Mutating a nanobody against a Pseudomonas CBM-cenC domain-containing protein

The starting design is a nanobody that sits against the strands and adjoining loops of a CBM-cenC domain-containing protein from Pseudomonas, using all three CDRs and some framework. Nothing here is measured: every structure and outcome is a computed prediction.

Target: MSQQSEKDNSNLLLNGNFLNGGTHWNPNSQAKVRFEEGHCALQVDALITQRVEINAEGDFEFSVRMKTDSGSACRATLELLPSNQTVHFNIGGGIPWTKQEQIVNAPAGTTEMIVTLSANDGTRGEFGSCFDFALLIPLSN

Starting nanobody: QVQLVETGGGLVQPGGSLRLSCTASGFSFSFVTMTWYRQAPGKQRELVAVISPFDNKTNYTDSVRGRFTISRDNTKNMVYLQMNSLKPEDTAVYYCNVPVYDSWGQGTQVTVSS

Co-folded model of the target and the binder:
Amino acid sequence: MSQQSEKDNSNLLLNGNFLNGGTHWNPNSQAKVRFEEGHCALQVDALITQRVEINAEGDFEFSVRMKTDSGSACRATLELLPSNQTVHFNIGGGIPWTKQEQIVNAPAGTTEMIVTLSANDGTRGEFGSCFDFALLIPLSN
Amino acid sequence: QVQLVETGGGLVQPGGSLRLSCTASGFSFSFVTMTWYRQAPGKQRELVAVISPFDNKTNYTDSVRGRFTISRDNTKNMVYLQMNSLKPEDTAVYYCNVPVYDSWGQGTQVTVSS
């Protein structure tokens, strides 16, 4: 058996590293979303979503690695439902690959988590907003 | 450009009904959560109702549960709030919100008074 620690939890997001193309991610546009070699790239107004059905309570790590070109801005959003507790990560303006992360407490009665990766600003036609992983990891089993 | 426009507010007597509408544009409406919030004078903005994308699951703050109904029409890019059995404490400016874009409409006033 492998050694276990408080941080060896598995990712609740399927294909969160984009190694299996767009599998499990729901894009709003085929033309504005590219799934490439361990990342996705988005034109402005594009988004991809993944919904996790769960009976959750307690602390989770939410982390996303993100990049923008100089004309772009992107956002990662975690929504906990039904409470509507929401976490955003935002970057823009020529930011190299950077990891954003936060511990998020899910209140009792949380039944759904929605992760949305979106390109919120950019030059039309340019795939200027990129994501190479998204993690949603329970911190205590 | 994300735009949200609320309509349908007004003056109504206690026990009356109103239907609020929010017209949305500039984003893929069917892919995102839509919410209603309200803000009474001197109070913090509070969640009223939420509707999920895809499966359209709904939830409500306790004070409106059973009286208010959130719904959406993905073909018209509209979200609605049907408000029945209105009470004076429901008096507020009501806002449509898109959490993913952190975007808000300008609000519509609802006043419940005899």

Numbering runs sequentially along each chain, with no antibody scheme. Residues belong to the nanobody unless marked as the target's. CDR1 meets the target's Asn26 to Asn28 loop, CDR2 lies by its Arg51 and Glu112, and CDR3 forms backbone hydrogen bonds with its Arg75 and His88. Each mutant is made from and compared with the incumbent, the best design so far.

The first mutant is Phe31Asn + Pro99His. Phe31, in CDR1, covers the target's Asn26, Pro27, Asn28 and Leu47, while Pro99, in CDR3, rests on its Glu79 and bonds through the backbone to its His88. Predicted binding is far weaker. No reliable pose emerges, but losing both a broad aromatic face and proline's rigidity could be responsible.

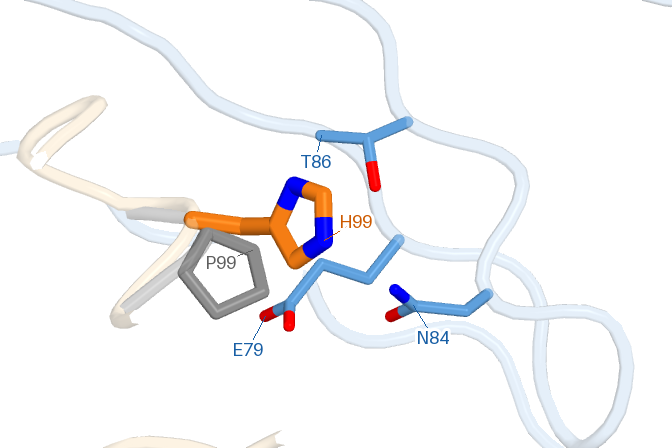
Pro99His, laid onto the earlier pose near the target's Glu79, Asn84 and Thr86, with the old side chain gray, the new one orange and target residues blue. Here and below, any dashes link polar atoms that lie close in one sampled model; some don't hold up in repeat predictions, and the text doesn't count them.

Next is Phe54Trp + Asp55Tyr + Tyr101Asp. In CDR2, Phe54 grazes the target's Asn26 and Thr49, and Asp55 forms a salt bridge with its Arg51 while lying near its Glu53 and Glu112. Tyr101, in CDR3, makes a backbone hydrogen bond to the target's Arg75. Predicted affinity falls sharply. The model cannot place this mutant with confidence, so no contact explains the loss.

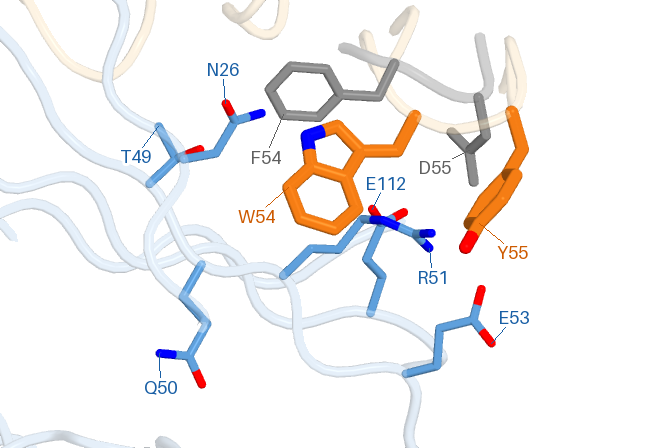
Phe54Trp and Asp55Tyr, laid onto the earlier pose near the target's Thr49, Arg51 and Glu112.

Thr33Gln + Lys57Gln changes two polar contacts. Thr33, in CDR1, hydrogen-bonds to the target's Glu79, and Lys57, in CDR2, pairs with its Glu53 while sitting close to its like-charged Arg51. Predicted binding is much weaker, and the pose is uncertain. Glutamine may be too long to replace threonine here, and it cannot keep lysine's salt bridge.

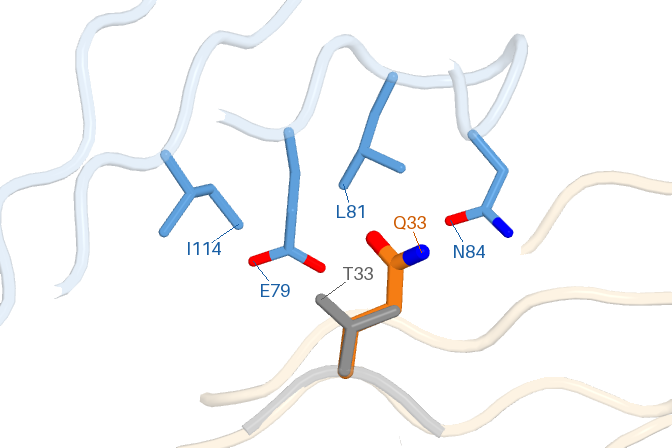
Thr33Gln, laid onto the earlier pose near the target's Glu79, Leu81 and Ile114.

Phe31Thr + Thr35His replaces the ring on the target's Asn26 to Asn28 loop and a CDR1 threonine that just brushes its Asn84. Predicted affinity drops steeply, with no dependable pose. Threonine would cover less of the loop, though histidine might also crowd position 35.

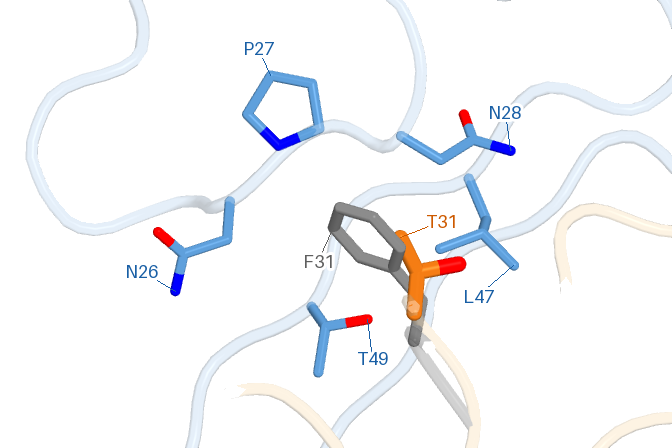
Phe31Thr beside the target's Asn26, Pro27, Asn28 and Leu47.

Ser52Lys + Asn59His lies within CDR2, where Ser52 hydrogen-bonds to the target's Glu112 and Asn59 leans on its Pro82. The result is far weaker predicted binding and no settled placement. Lysine looks complementary to glutamate, but it may not fit where a short serine does.

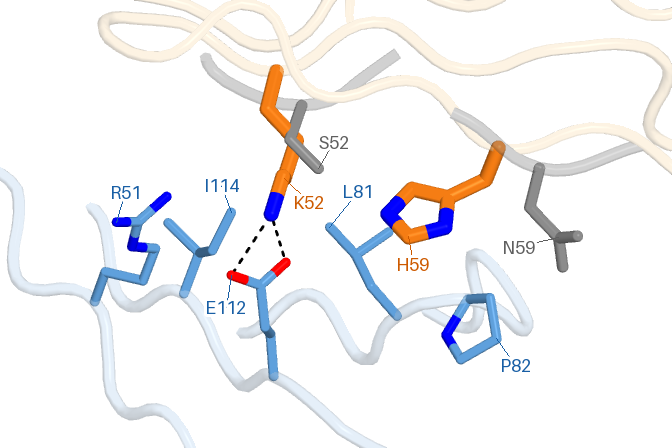
Ser52Lys and Asn59His by the target's Leu81, Pro82 and Glu112.

Phe31Tyr + Ser52Gly + Tyr101Ala alters the ring over the target's Pro27, the hydroxyl bonded to its Glu112 and the residue whose backbone meets its Arg75. Predicted affinity falls a long way. The pose is again unreliable; glycine cannot make serine's side-chain bond, but any of these mutations could contribute.

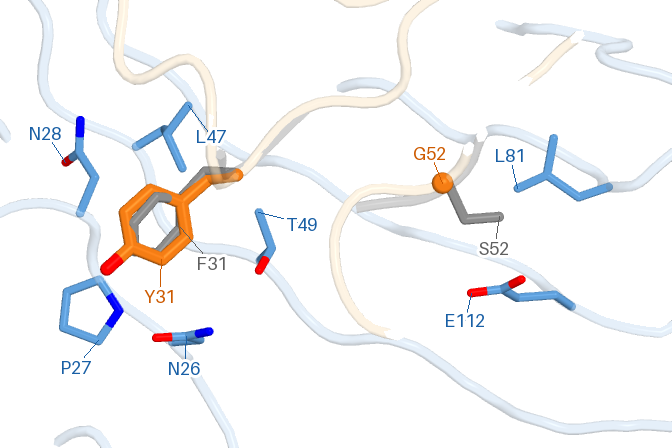
Phe31Tyr and Ser52Gly, laid onto the earlier pose near the target's Pro27, Leu47 and Glu112.

In Val50Ala + Tyr101Asp, the CDR2 valine lightly touches the target's Leu81 and Pro82, and the tyrosine has its backbone bond to the target's Arg75. Predicted binding is much weaker, without a trustworthy pose. Aspartate could in principle keep that bond, so the ring itself may matter, although the smaller residue at 50 is also a suspect.

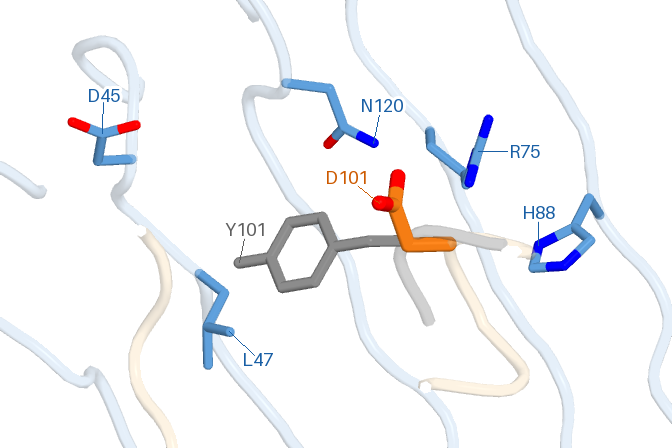
Tyr101Asp, laid onto the earlier pose near the target's Asp45, Arg75 and His88.

Phe54Tyr + Tyr101Phe adds a hydroxyl to the ring skimming the target's Asn26 and Thr49 and removes one from the residue bonded to its Arg75. Predicted affinity rises, and this becomes the incumbent. Tyr54 hydrogen-bonds to the target's Thr49 and packs against its Arg51 and Ile114, while Phe101 keeps the backbone bond. Fuller contact at 54 is a plausible reason, but neither mutation is tested alone.

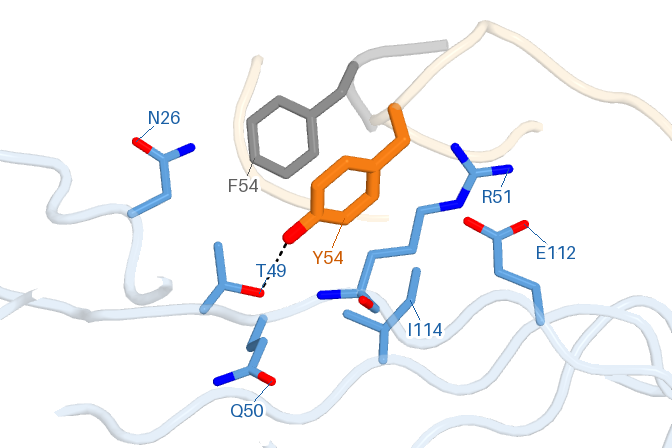
Phe54Tyr among the target's Thr49, Arg51 and Ile114.

Gly26Leu + Asn59Trp changes a CDR1 glycine with no lasting target contact and the asparagine on the target's Pro82. Predicted binding is stronger, so both mutations carry forward. Trp59 reaches the target's Leu81 as well as Pro82, and a broad ring on that nonpolar patch probably helps. Leu26 makes no steady contact. Elsewhere, Ser28 now touches the target's Leu47, and Asp55 is no longer close to its Glu53.

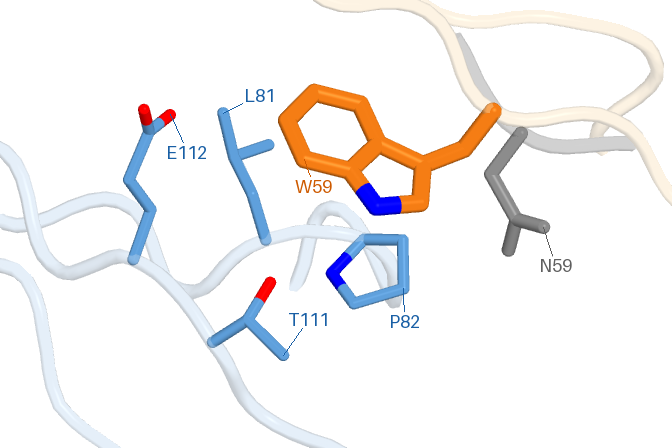
Asn59Trp beside the target's Leu81 and Pro82.

Phe31Ile + Asp55Gly removes the ring on the target's Asn26 to Asn28 loop and the salt bridge to its Arg51. Predicted affinity falls heavily. Ile31 keeps the old partners and adds the target's Thr49, but Gly55 has no steady contact. The pose shifts, making some new contacts while breaking the hydrogen bonds from Ser52 to the target's Glu112 and from framework Tyr37 to its Asn84. Keeping local contacts apparently does not ensure the same overall fit.

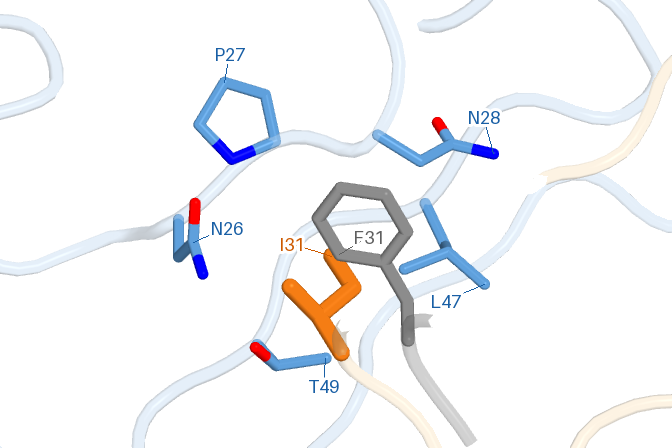
Phe31Ile against the target's Asn26, Pro27, Asn28, Leu47 and Thr49.

Then comes Ser28Gly + Tyr54Phe + Asp55Tyr. Ser28, in CDR1, packs on the target's Asn28 and Leu47. Tyr54 hydrogen-bonds to the target's Thr49 and Gln50, and Asp55 pairs with its Arg51. Predicted binding is stronger, giving a new incumbent. Phe54 loses the hydrogen bonds but stays on the target's Arg51 and Ile114, and Tyr55 also lies against that arginine. Gly28 makes little contact, while neighboring Phe27 gains the target's Leu47 and Ser118. Glycine may let CDR1 settle differently, with aromatic packing offsetting the lost polar bonds. Asp55Tyr also appeared in an earlier losing mutant, so its context seems to matter.

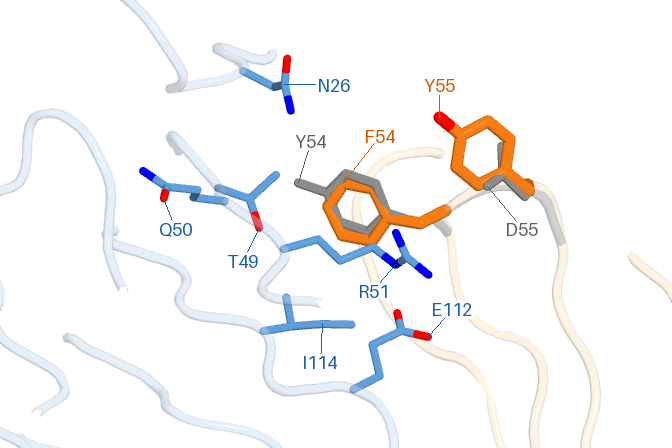
Tyr54Phe and Asp55Tyr by the target's Thr49, Arg51 and Ile114.

Phe27Tyr + Thr35Gly + Asp102Gly follows. Phe27 lies across the target's Asp45, Ala46, Leu47, Ser118 and Asn120; Thr35 grazes its Asn84; and Asp102, in CDR3, rests on its His88. Predicted affinity is far lower. Tyr27 retains only the target's Asp45 and Leu47, the glycines touch little or nothing, and Val50 loses the target's Leu81. The hydroxyl may unseat the ring, and the glycines may loosen the structure.

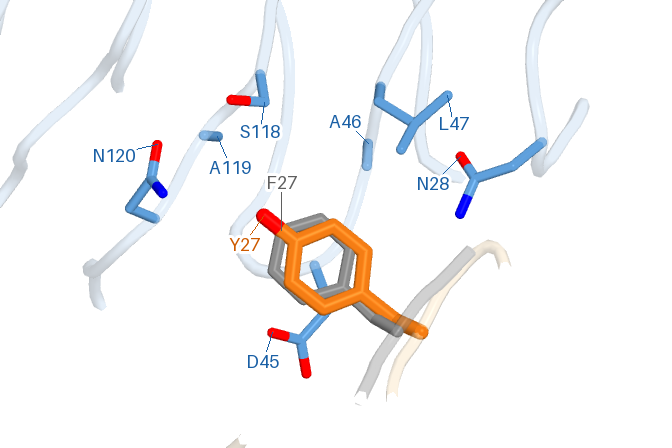
Phe27Tyr near the target's Asp45, Leu47, Ser118 and Asn120.

Phe31Val + Ser52Lys + Phe54Asp replaces the ring on the target's Asn26 to Asn28 loop, the serine bonded to its Glu112 and the ring on its Arg51 and Ile114. Predicted binding weakens greatly. Val31 and Asp54 hardly reach the target, while Lys52 finds a salt bridge with its Glu79 and touches its Leu81. The pose moves, and Phe27 leaves its patch. The new charge pair seems a poor trade for the lost aromatic packing.

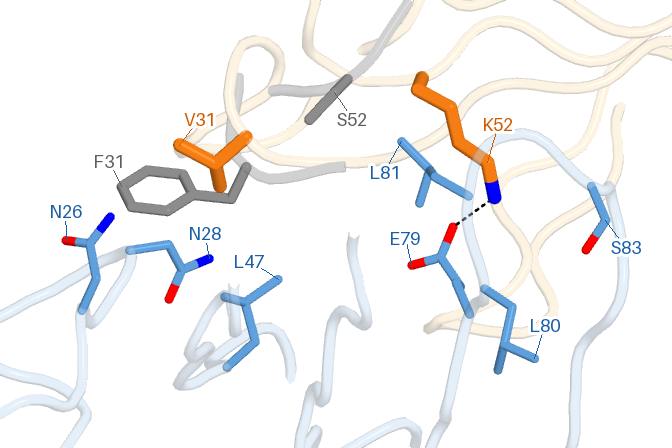
Phe31Val and Ser52Lys with the target's Asn26, Leu47, Glu79 and Leu81.

Phe31Tyr + Trp59Asn adds a hydroxyl to the ring over the target's Pro27 and restores the original residue against its Pro82. Predicted affinity falls, though less severely than in the other losses. Tyr31 keeps its packing and gains a hydrogen bond to the backbone of the target's Pro27, and Asn59 still touches its Pro82. However, Phe27 slips from the target's Leu47 and Ser118 toward its Asn28 and Ser29. That slip or the smaller surface at 59 could outweigh the new bond.

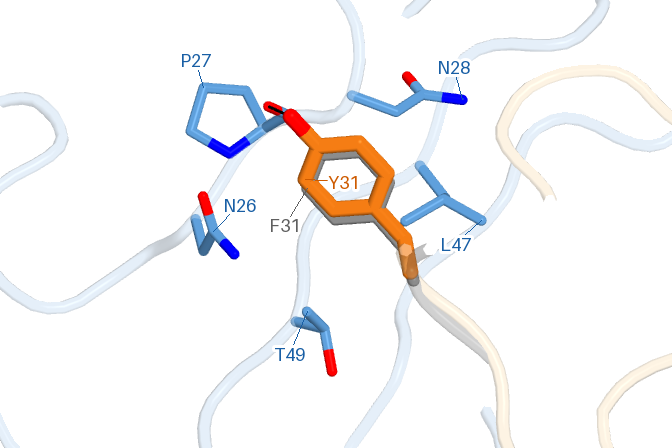
Phe31Tyr beside the target's Asn26, Pro27, Asn28 and Leu47.

Phe27Leu + Phe54Ser + Pro99Val changes the rings on the target's Leu47 and Arg51 and the proline by its Glu79 and His88. Predicted binding is far weaker. Leu27 moves to the target's Asn28 and Ser29, Ser54 makes only faint contact, and Val99 stays on the target's Glu79 but loses the backbone bond to its His88. The Tyr37 and Ser52 hydrogen bonds also go, suggesting that the replaced residues together help seat the whole interface.

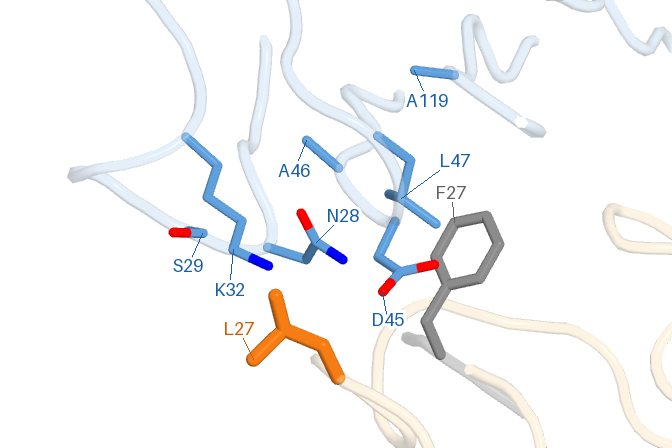
Phe27Leu near the target's Asn28, Ser29, Asp45 and Leu47.

The best design overall is the starting nanobody with Gly26Leu + Ser28Gly + Asp55Tyr + Asn59Trp + Tyr101Phe, position 54 having returned to phenylalanine. Its predicted binding is far stronger than at the start, and its interface is modelled with confidence.

Final nanobody: QVQLVETGGGLVQPGGSLRLSCTASLFGFSFVTMTWYRQAPGKQRELVAVISPFYNKTWYTDSVRGRFTISRDNTKNMVYLQMNSLKPEDTAVYYCNVPVFDSWGQGTQVTVSS

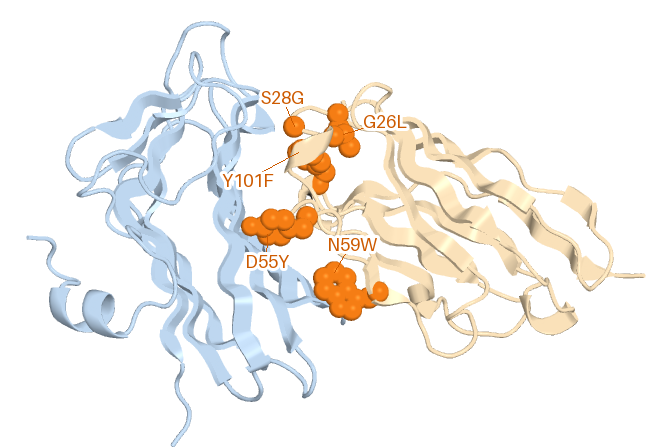
The whole final complex, with the target pale blue, the nanobody pale orange and side chains that differ from the start as orange spheres.

For this target, the predictions favor aromatic packing supported by short polar contacts, although no mutation was tested singly. They favor Phe27 on the target's Asp45 to Leu47 strand and Ser118, with glycine next door at 28, and Phe31 on its Asn26 to Asn28 loop. In CDR2 they favor phenylalanine or tyrosine at 54 against the target's Arg51 and Ile114, Tyr55 on the same arginine, and Trp59 on its Pro82.

The polar contacts to preserve are Thr33 to the target's Glu79, Tyr37 to its Asn84 and Ser52 to its Glu112, along with the backbone bonds from Pro99 to its His88 and from Val100 and an aromatic residue at 101 to its Arg75. The predictions argue against replacing Phe27 or Phe31, even with tyrosine, against small or acidic residues at 54 and 101, and against lysine at 52. An added hydrogen bond or salt bridge does not appear to repay displacing the rings.